Nanobody variants against a Peptidase C39 domain-containing protein

The target is a Peptidase C39 domain-containing protein from the Rhizobium/Agrobacterium group: MNQSHRFLFHTQRPRDDGCGVLVLQMLTGMSYDEVAAMIDWGDKSAHYTTWNDLCGVLAEIGVPIEAPIKTSRWSDIQGVAIVHVQRDHFMLYDAENGLFYDPAEMEGPGVASDRIPTSYLTVDPSALTTAKIG

The starting binder is a nanobody, numbered sequentially along its chain: EVQLVESGGGVVQPGGSLRLSCAASGFTISTYRLYWYRQAAGIERELIASISAGGRTNYVDSVKGRFTISRDNSENTMYLQMNSLRAEDTGLYYCAALRKGFVYANGEFAYWGQGTLVTVSS

Here is the predicted structure of the unmutated complex.
Amino acid sequence: MNQSHRFLFHTQRPRDDGCGVLVLQMLTGMSYDEVAAMIDWGDKSAHYTTWNDLCGVLAEIGVPIEAPIKTSRWSDIQGVAIVHVQRDHFMLYDAENGLFYDPAEMEGPGVASDRIPTSYLTVDPSALTTAKIG
Amino acid sequence: EVQLVESGGGVVQPGGSLRLSCAASGFTISTYRLYWYRQAAGIERELIASISAGGRTNYVDSVKGRFTISRDNSENTMYLQMNSLRAEDTGLYYCAALRKGFVYANGEFAYWGQGTLVTVSS
């Protein structure tokens, strides 16, 4: 079976910040700068994001969202999800295809991750593929 | 049908000013994030400014302090005031509106205008 890469992988390397921006970039197909412009950075000089930042972007584009769900296991996660992992990092997980999009890696997606999830937010796959015109 | 139409481009000398307009039809801009992009010859289109539905603005460093994005929801129109123009500002200027929902394909996250040409030359 051919590996199905649902998203175009984007690495944050060589930066050590911006992971949440890159997760949203992979989900939306927008550029890094387009996503970053949607976040209120306040006085921050680095692109560290919170769940509130990510959920704010999703809400603005009209993606239905729920509160993030706590977990410690990848096996609890189904569908496509934004995942917060230990040491304050965000990545994208496609559980349907078993693919891990970790922007801290030089290349991706991978078929496994050594990261330990802490919370996740499932994104409706139909919202990923449809834009309304008119 | 959804349309965005830019106007106000032209030829201007360095140090001069122009005001671009982006008139929307087929939808009401009041709940949409809006953008200005520019494209110089041979270069990828670049984001230069955005304005949220609530009026929060964002600019790239090269235009900060010289350009001002604004919106007039009652006129269904967005504006870009460009001051202290430089030769490097020459290009095709596009407006765009963030689509509700999203699509993974390139460029489909927004409705796009056709562009208006700004030329800064002596």

Every structure and binding outcome here is computed rather than measured.

Problem: Round 1 makes the replacements Y104I/A105R in the binder's CDR3, where neither old residue steadily touches the target. Which direction does predicted binding move?

Solution: Upward, and both are carried forward. I104 grazes target T28 and T129, R105 grazes target R6 and F7, and binder F102 leaves target A127. These faint contacts neither explain the gain nor show which replacement supplies it.

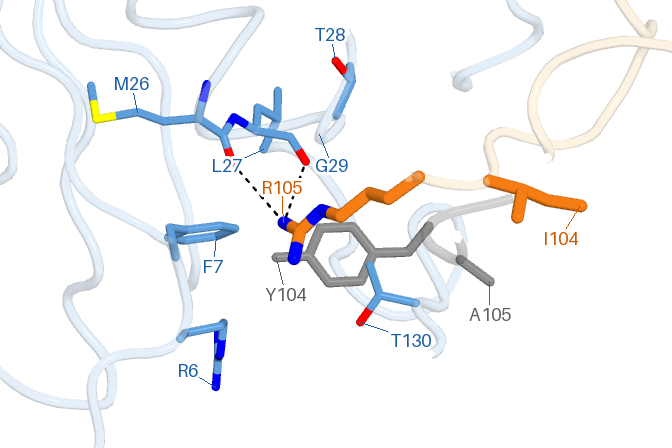
Y104I/A105R, with old side chains gray, new ones orange, and target residues including R6, F7 and T28 blue. Dashes in these pictures mark polar contacts in a single prediction; the discussion ignores those that don't recur across predictions.

Problem: Round 2 tries R33I in CDR1. The arginine forms a salt bridge with target E60, rests against M38 and hydrogen-bonds to the A37 backbone. Would the variant lose grip?

Solution: Yes, its predicted grip loosens greatly, and no reliable pose emerges. Short, uncharged isoleucine can supply neither polar link, which probably removes an anchor.

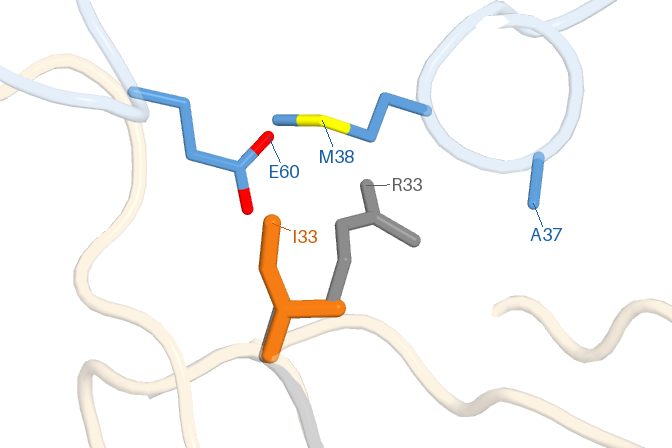
R33I beside target A37, M38 and E60.

Problem: Round 3 tries N58F in CDR2, where asparagine lies against target A37. Is the effect on affinity enhancing, neutral or detrimental?

Solution: Enhancing, by prediction, so F58 joins the running best. It still meets A37, while the pose shifts and binder R56 loses a hydrogen bond to the target M38 backbone. A nonpolar ring may suit this helical alanine better than an amide does.

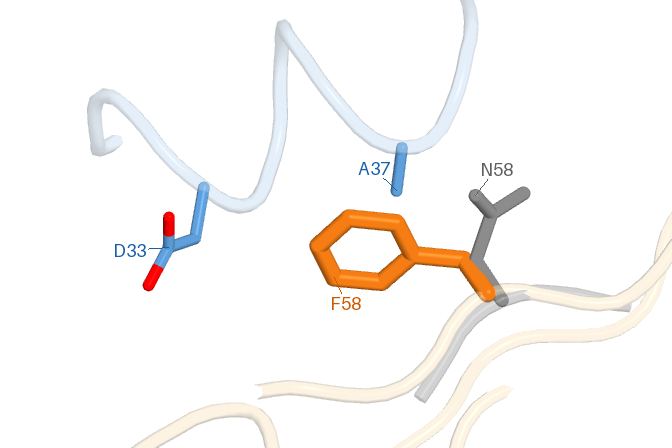
N58F beside target D33 and A37.

Problem: Round 4 tries R56G/G101S. In CDR2, R56 forms a salt bridge with target D40; in CDR3, G101 brushes target I61 and G62. Would the variant bind any differently from the running best?

Solution: Yes, it is predicted to bind far more weakly. G56 hardly reaches D40, S101 grazes target E60, and binder Y37, L47 and F109 stop packing against target E34 as the pose moves. The lost charge pair or altered loop flexibility could be responsible.

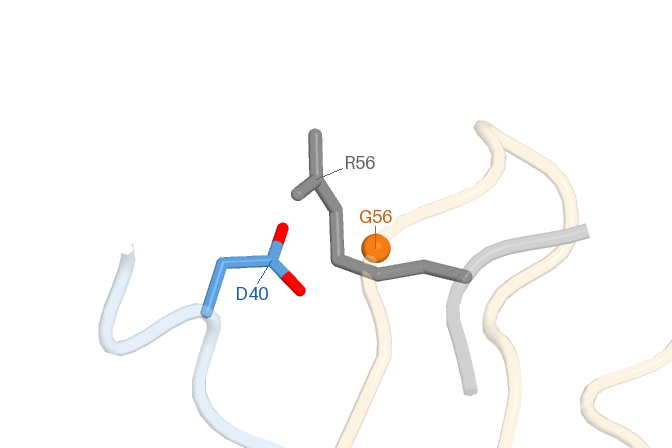
R56G beside target D40.

Problem: Round 5 tries A110H in CDR3, where alanine has no lasting target contact. Does binding survive intact?

Solution: Yes, and predicted binding improves greatly, so H110 is kept. It settles against target A131. In the shifted pose, binder F58 reaches target W41, while binder K100 and G101 engage target E60, the latter backbone to backbone. Some packing on target E34 is lost, but the larger side chain seems to favor a better overall seating.

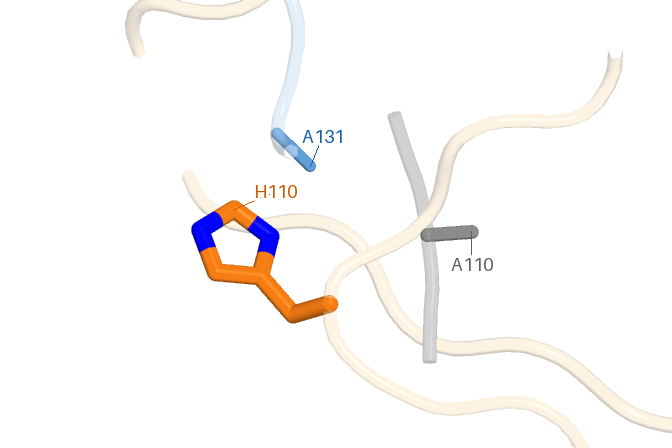
A110H beside target A131.

Problem: Round 6 tries E108W in CDR3. The glutamate hydrogen-bonds to target T130 and lies against K132. Which way does predicted binding move?

Solution: Sharply downward. W108 meets target G134 instead, and the pose shifts, parting binder F58 from target W41. A bulky ring probably cannot replace an acidic hydrogen-bond acceptor beside threonine and lysine.

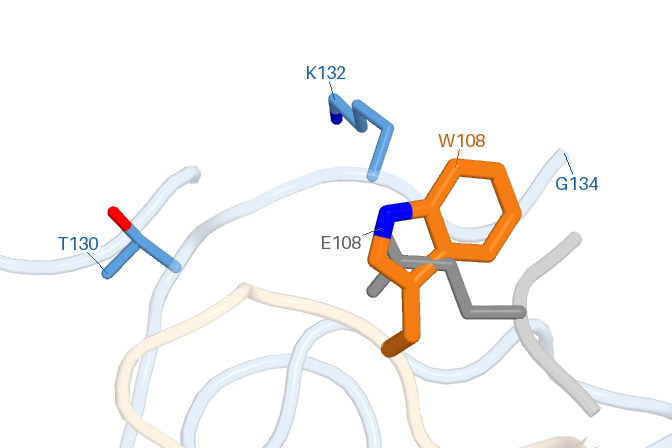
E108W with target T130, K132 and G134.

Problem: Round 7 tries S50D/F102Q. S50 in CDR2 just reaches target A37, and F102 in CDR3 covers target T129, T130 and A131. Would this variant lose grip?

Solution: Yes, its modelled grip is far looser, with no dependable pose. A charge beside alanine or the loss of aromatic packing might do this; the two effects are not separated here.

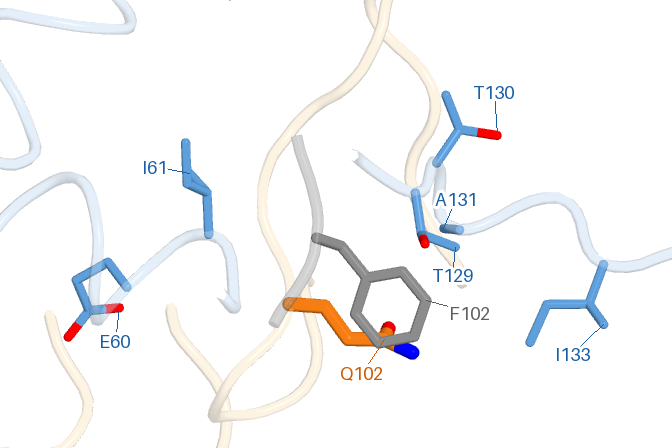
F102Q with target residues including T129, T130 and A131.

Problem: Round 8 tries F102R/H110V in CDR3. Both old rings touch target A131, and F102 also touches T129 and T130. Is this enhancing, neutral or detrimental?

Solution: Detrimental to predicted affinity. R102 only skims target I61, G62 and P64, and V110 finds no steady partner. The contacts gained in round 5 disappear, suggesting that this seating needs one or both rings.

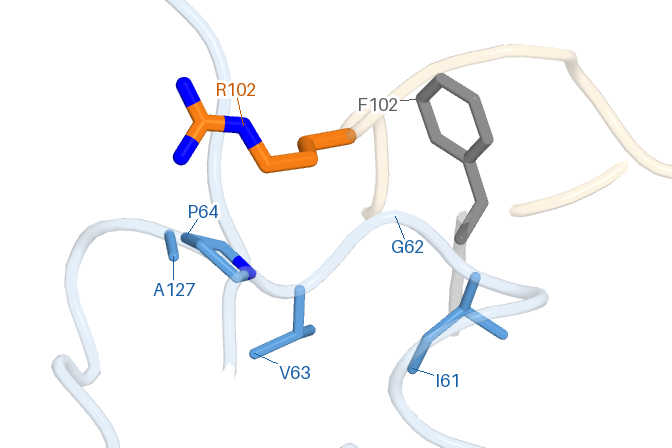
F102R with target residues including I61, G62 and P64.

Problem: Round 9 tries S50R alone, replacing the CDR2 serine that grazes target A37. Would binding differ from the running best?

Solution: Yes, it is expected to be far weaker, and the binder cannot be placed with confidence. Together with round 7, this suggests that the position prefers a small, uncharged side chain.

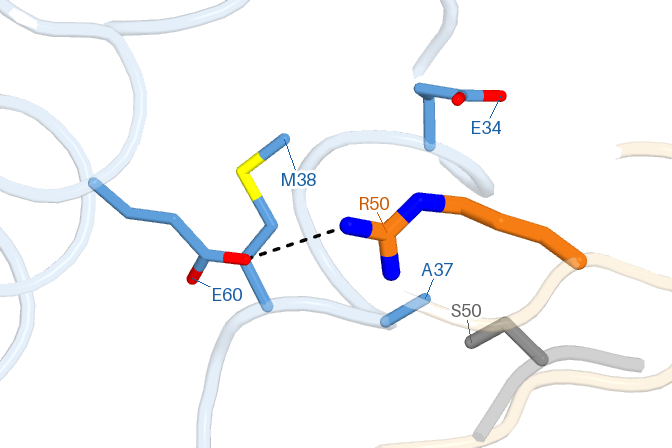
S50R with target E34, A37, M38 and E60.

Problem: Round 10 tries V103D in CDR3. The valine nestles among target T28, M30, I61, L128 and T130, and its backbone hydrogen-bonds to that of T129. Does binding survive intact?

Solution: No, predicted binding weakens severely. D103 holds no steady contact and the pose changes. Burying a charge in this largely nonpolar patch is probably too costly.

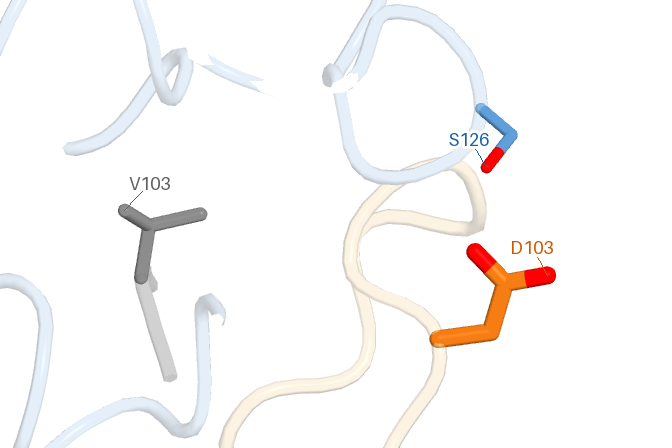
V103D with target S126.

Problem: Round 11 tries F109E in CDR3, where phenylalanine only brushes target A131. Which direction does computed binding move?

Solution: Steeply downward. E109 lies near target E34, and the shifted binder loses contacts with target W41 and E60. Repulsion between E109 and E34 likely adds to the cost of removing the ring.

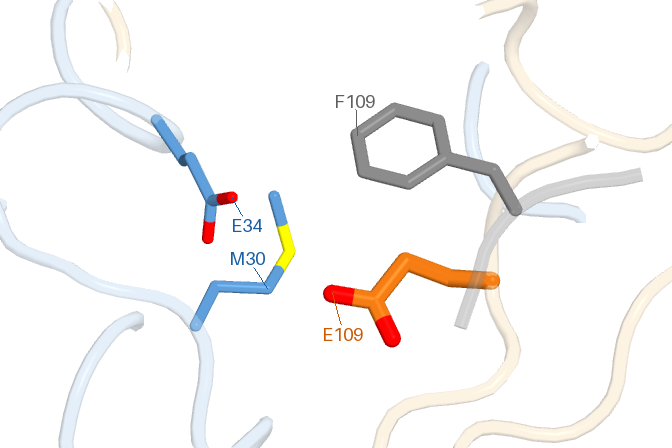
F109E beside target M30 and E34.

Problem: Round 12 tries F102M, replacing the CDR3 ring that lies along target T129, T130 and A131. Would the binder lose grip?

Solution: Yes, its predicted grip loosens greatly. M102 keeps only A131, and binder R105 and E108 lose their hydrogen bonds to target T28 and T130, respectively. Hydrophobicity alone seems insufficient; the flat ring may also brace the loop.

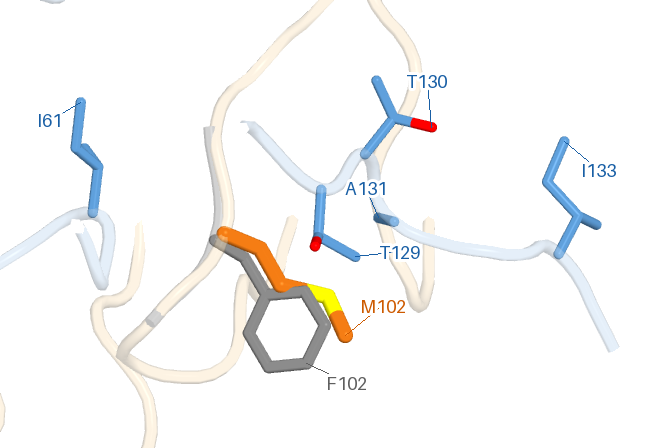
F102M with target residues including T129, T130 and A131.

Problem: Round 13 tries F109L, at the CDR3 ring that lightly touches target A131. Is the effect enhancing, neutral or detrimental?

Solution: Detrimental to modelled affinity, though less so than glutamate. L109 rests on target M30, but the pose moves and the round 5 contacts with target W41 and E60 vanish. Phenylalanine may support the loop's shape despite making little direct contact.

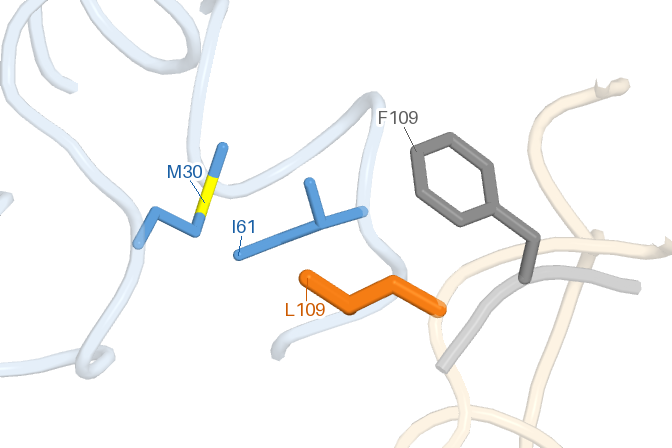
F109L beside target M30 and I61.

Problem: Round 14 tries F58N, restoring the starting CDR2 residue where the ring now touches target A36, A37 and W41. Would the variant bind any differently?

Solution: Yes, far more weakly in the prediction. N58 keeps A37 and hydrogen-bonds to the target I39 backbone, which apparently cannot repay the lost packing against A36 and W41.

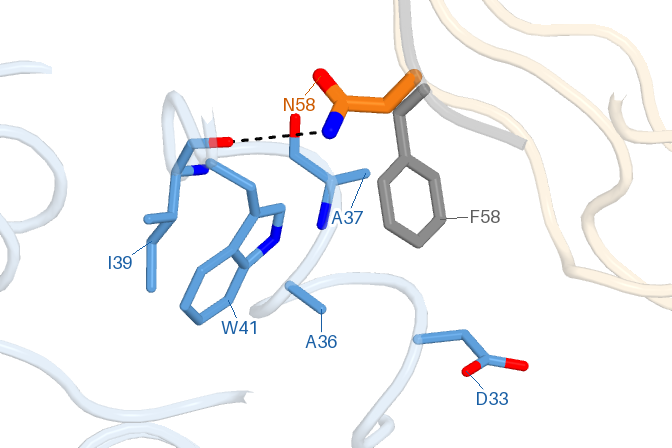
F58N with target residues including A36, A37, I39 and W41.

Problem: Round 15 tries V103P/E108K in CDR3. V103 fills the patch around target M30 and I61 and bonds to the T129 backbone; E108 engages target T130 and K132. Does binding survive intact?

Solution: No, predicted binding weakens. In a shifted pose, P103 merely grazes target G62 and K108 has no stable partner. Proline lacks a backbone hydrogen-bond donor and lysine could repel target K132, so either may contribute.

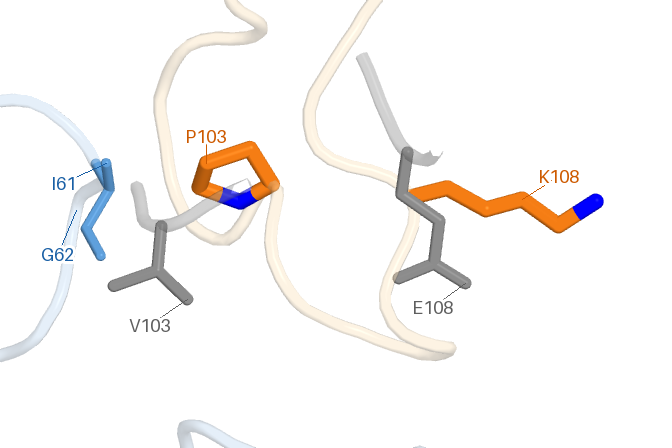
V103P/E108K with target I61 and G62.

The overall best is the round 5 design, which carries N58F/Y104I/A105R/A110H and has a confidently modelled interface, with predicted binding far above the start: EVQLVESGGGVVQPGGSLRLSCAASGFTISTYRLYWYRQAAGIERELIASISAGGRTFYVDSVKGRFTISRDNSENTMYLQMNSLRAEDTGLYYCAALRKGFVIRNGEFHYWGQGTLVTVSS

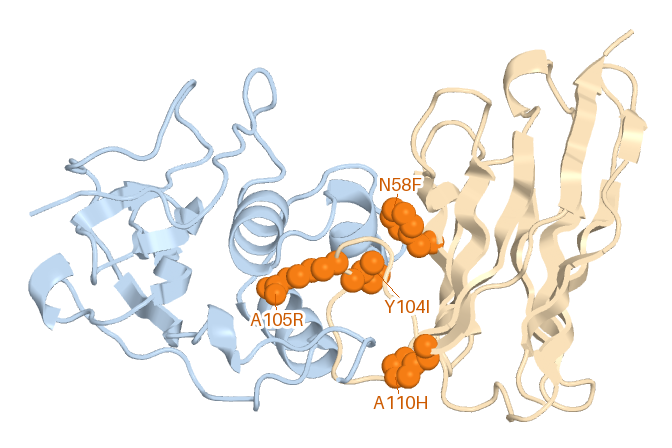
The final complex, with the target pale blue, the binder pale orange and side chains that differ from the start as orange spheres.

The predictions favor a binder whose CDR3 lies along target L128 to K132. This calls for a compact nonpolar residue at binder 103, phenylalanine at 102 and 109, histidine at 110, and a hydrogen-bond acceptor such as glutamate at 108. In this pose, binder I104 rests against target M30 and E34, and binder R105 bonds to the target T28 backbone, though their separate worth is untested.

Outside CDR3, the predictions favor arginine at binder 33 to pair with target E60, an aromatic ring at binder 58 against target A36, A37 and W41, and probably arginine at binder 56 beside target D40. They disfavor acidic residues at binder 103 or 109, a large charged side chain at 50, and trading the rings at 102 or 109 even for nonpolar methionine or leucine, respectively.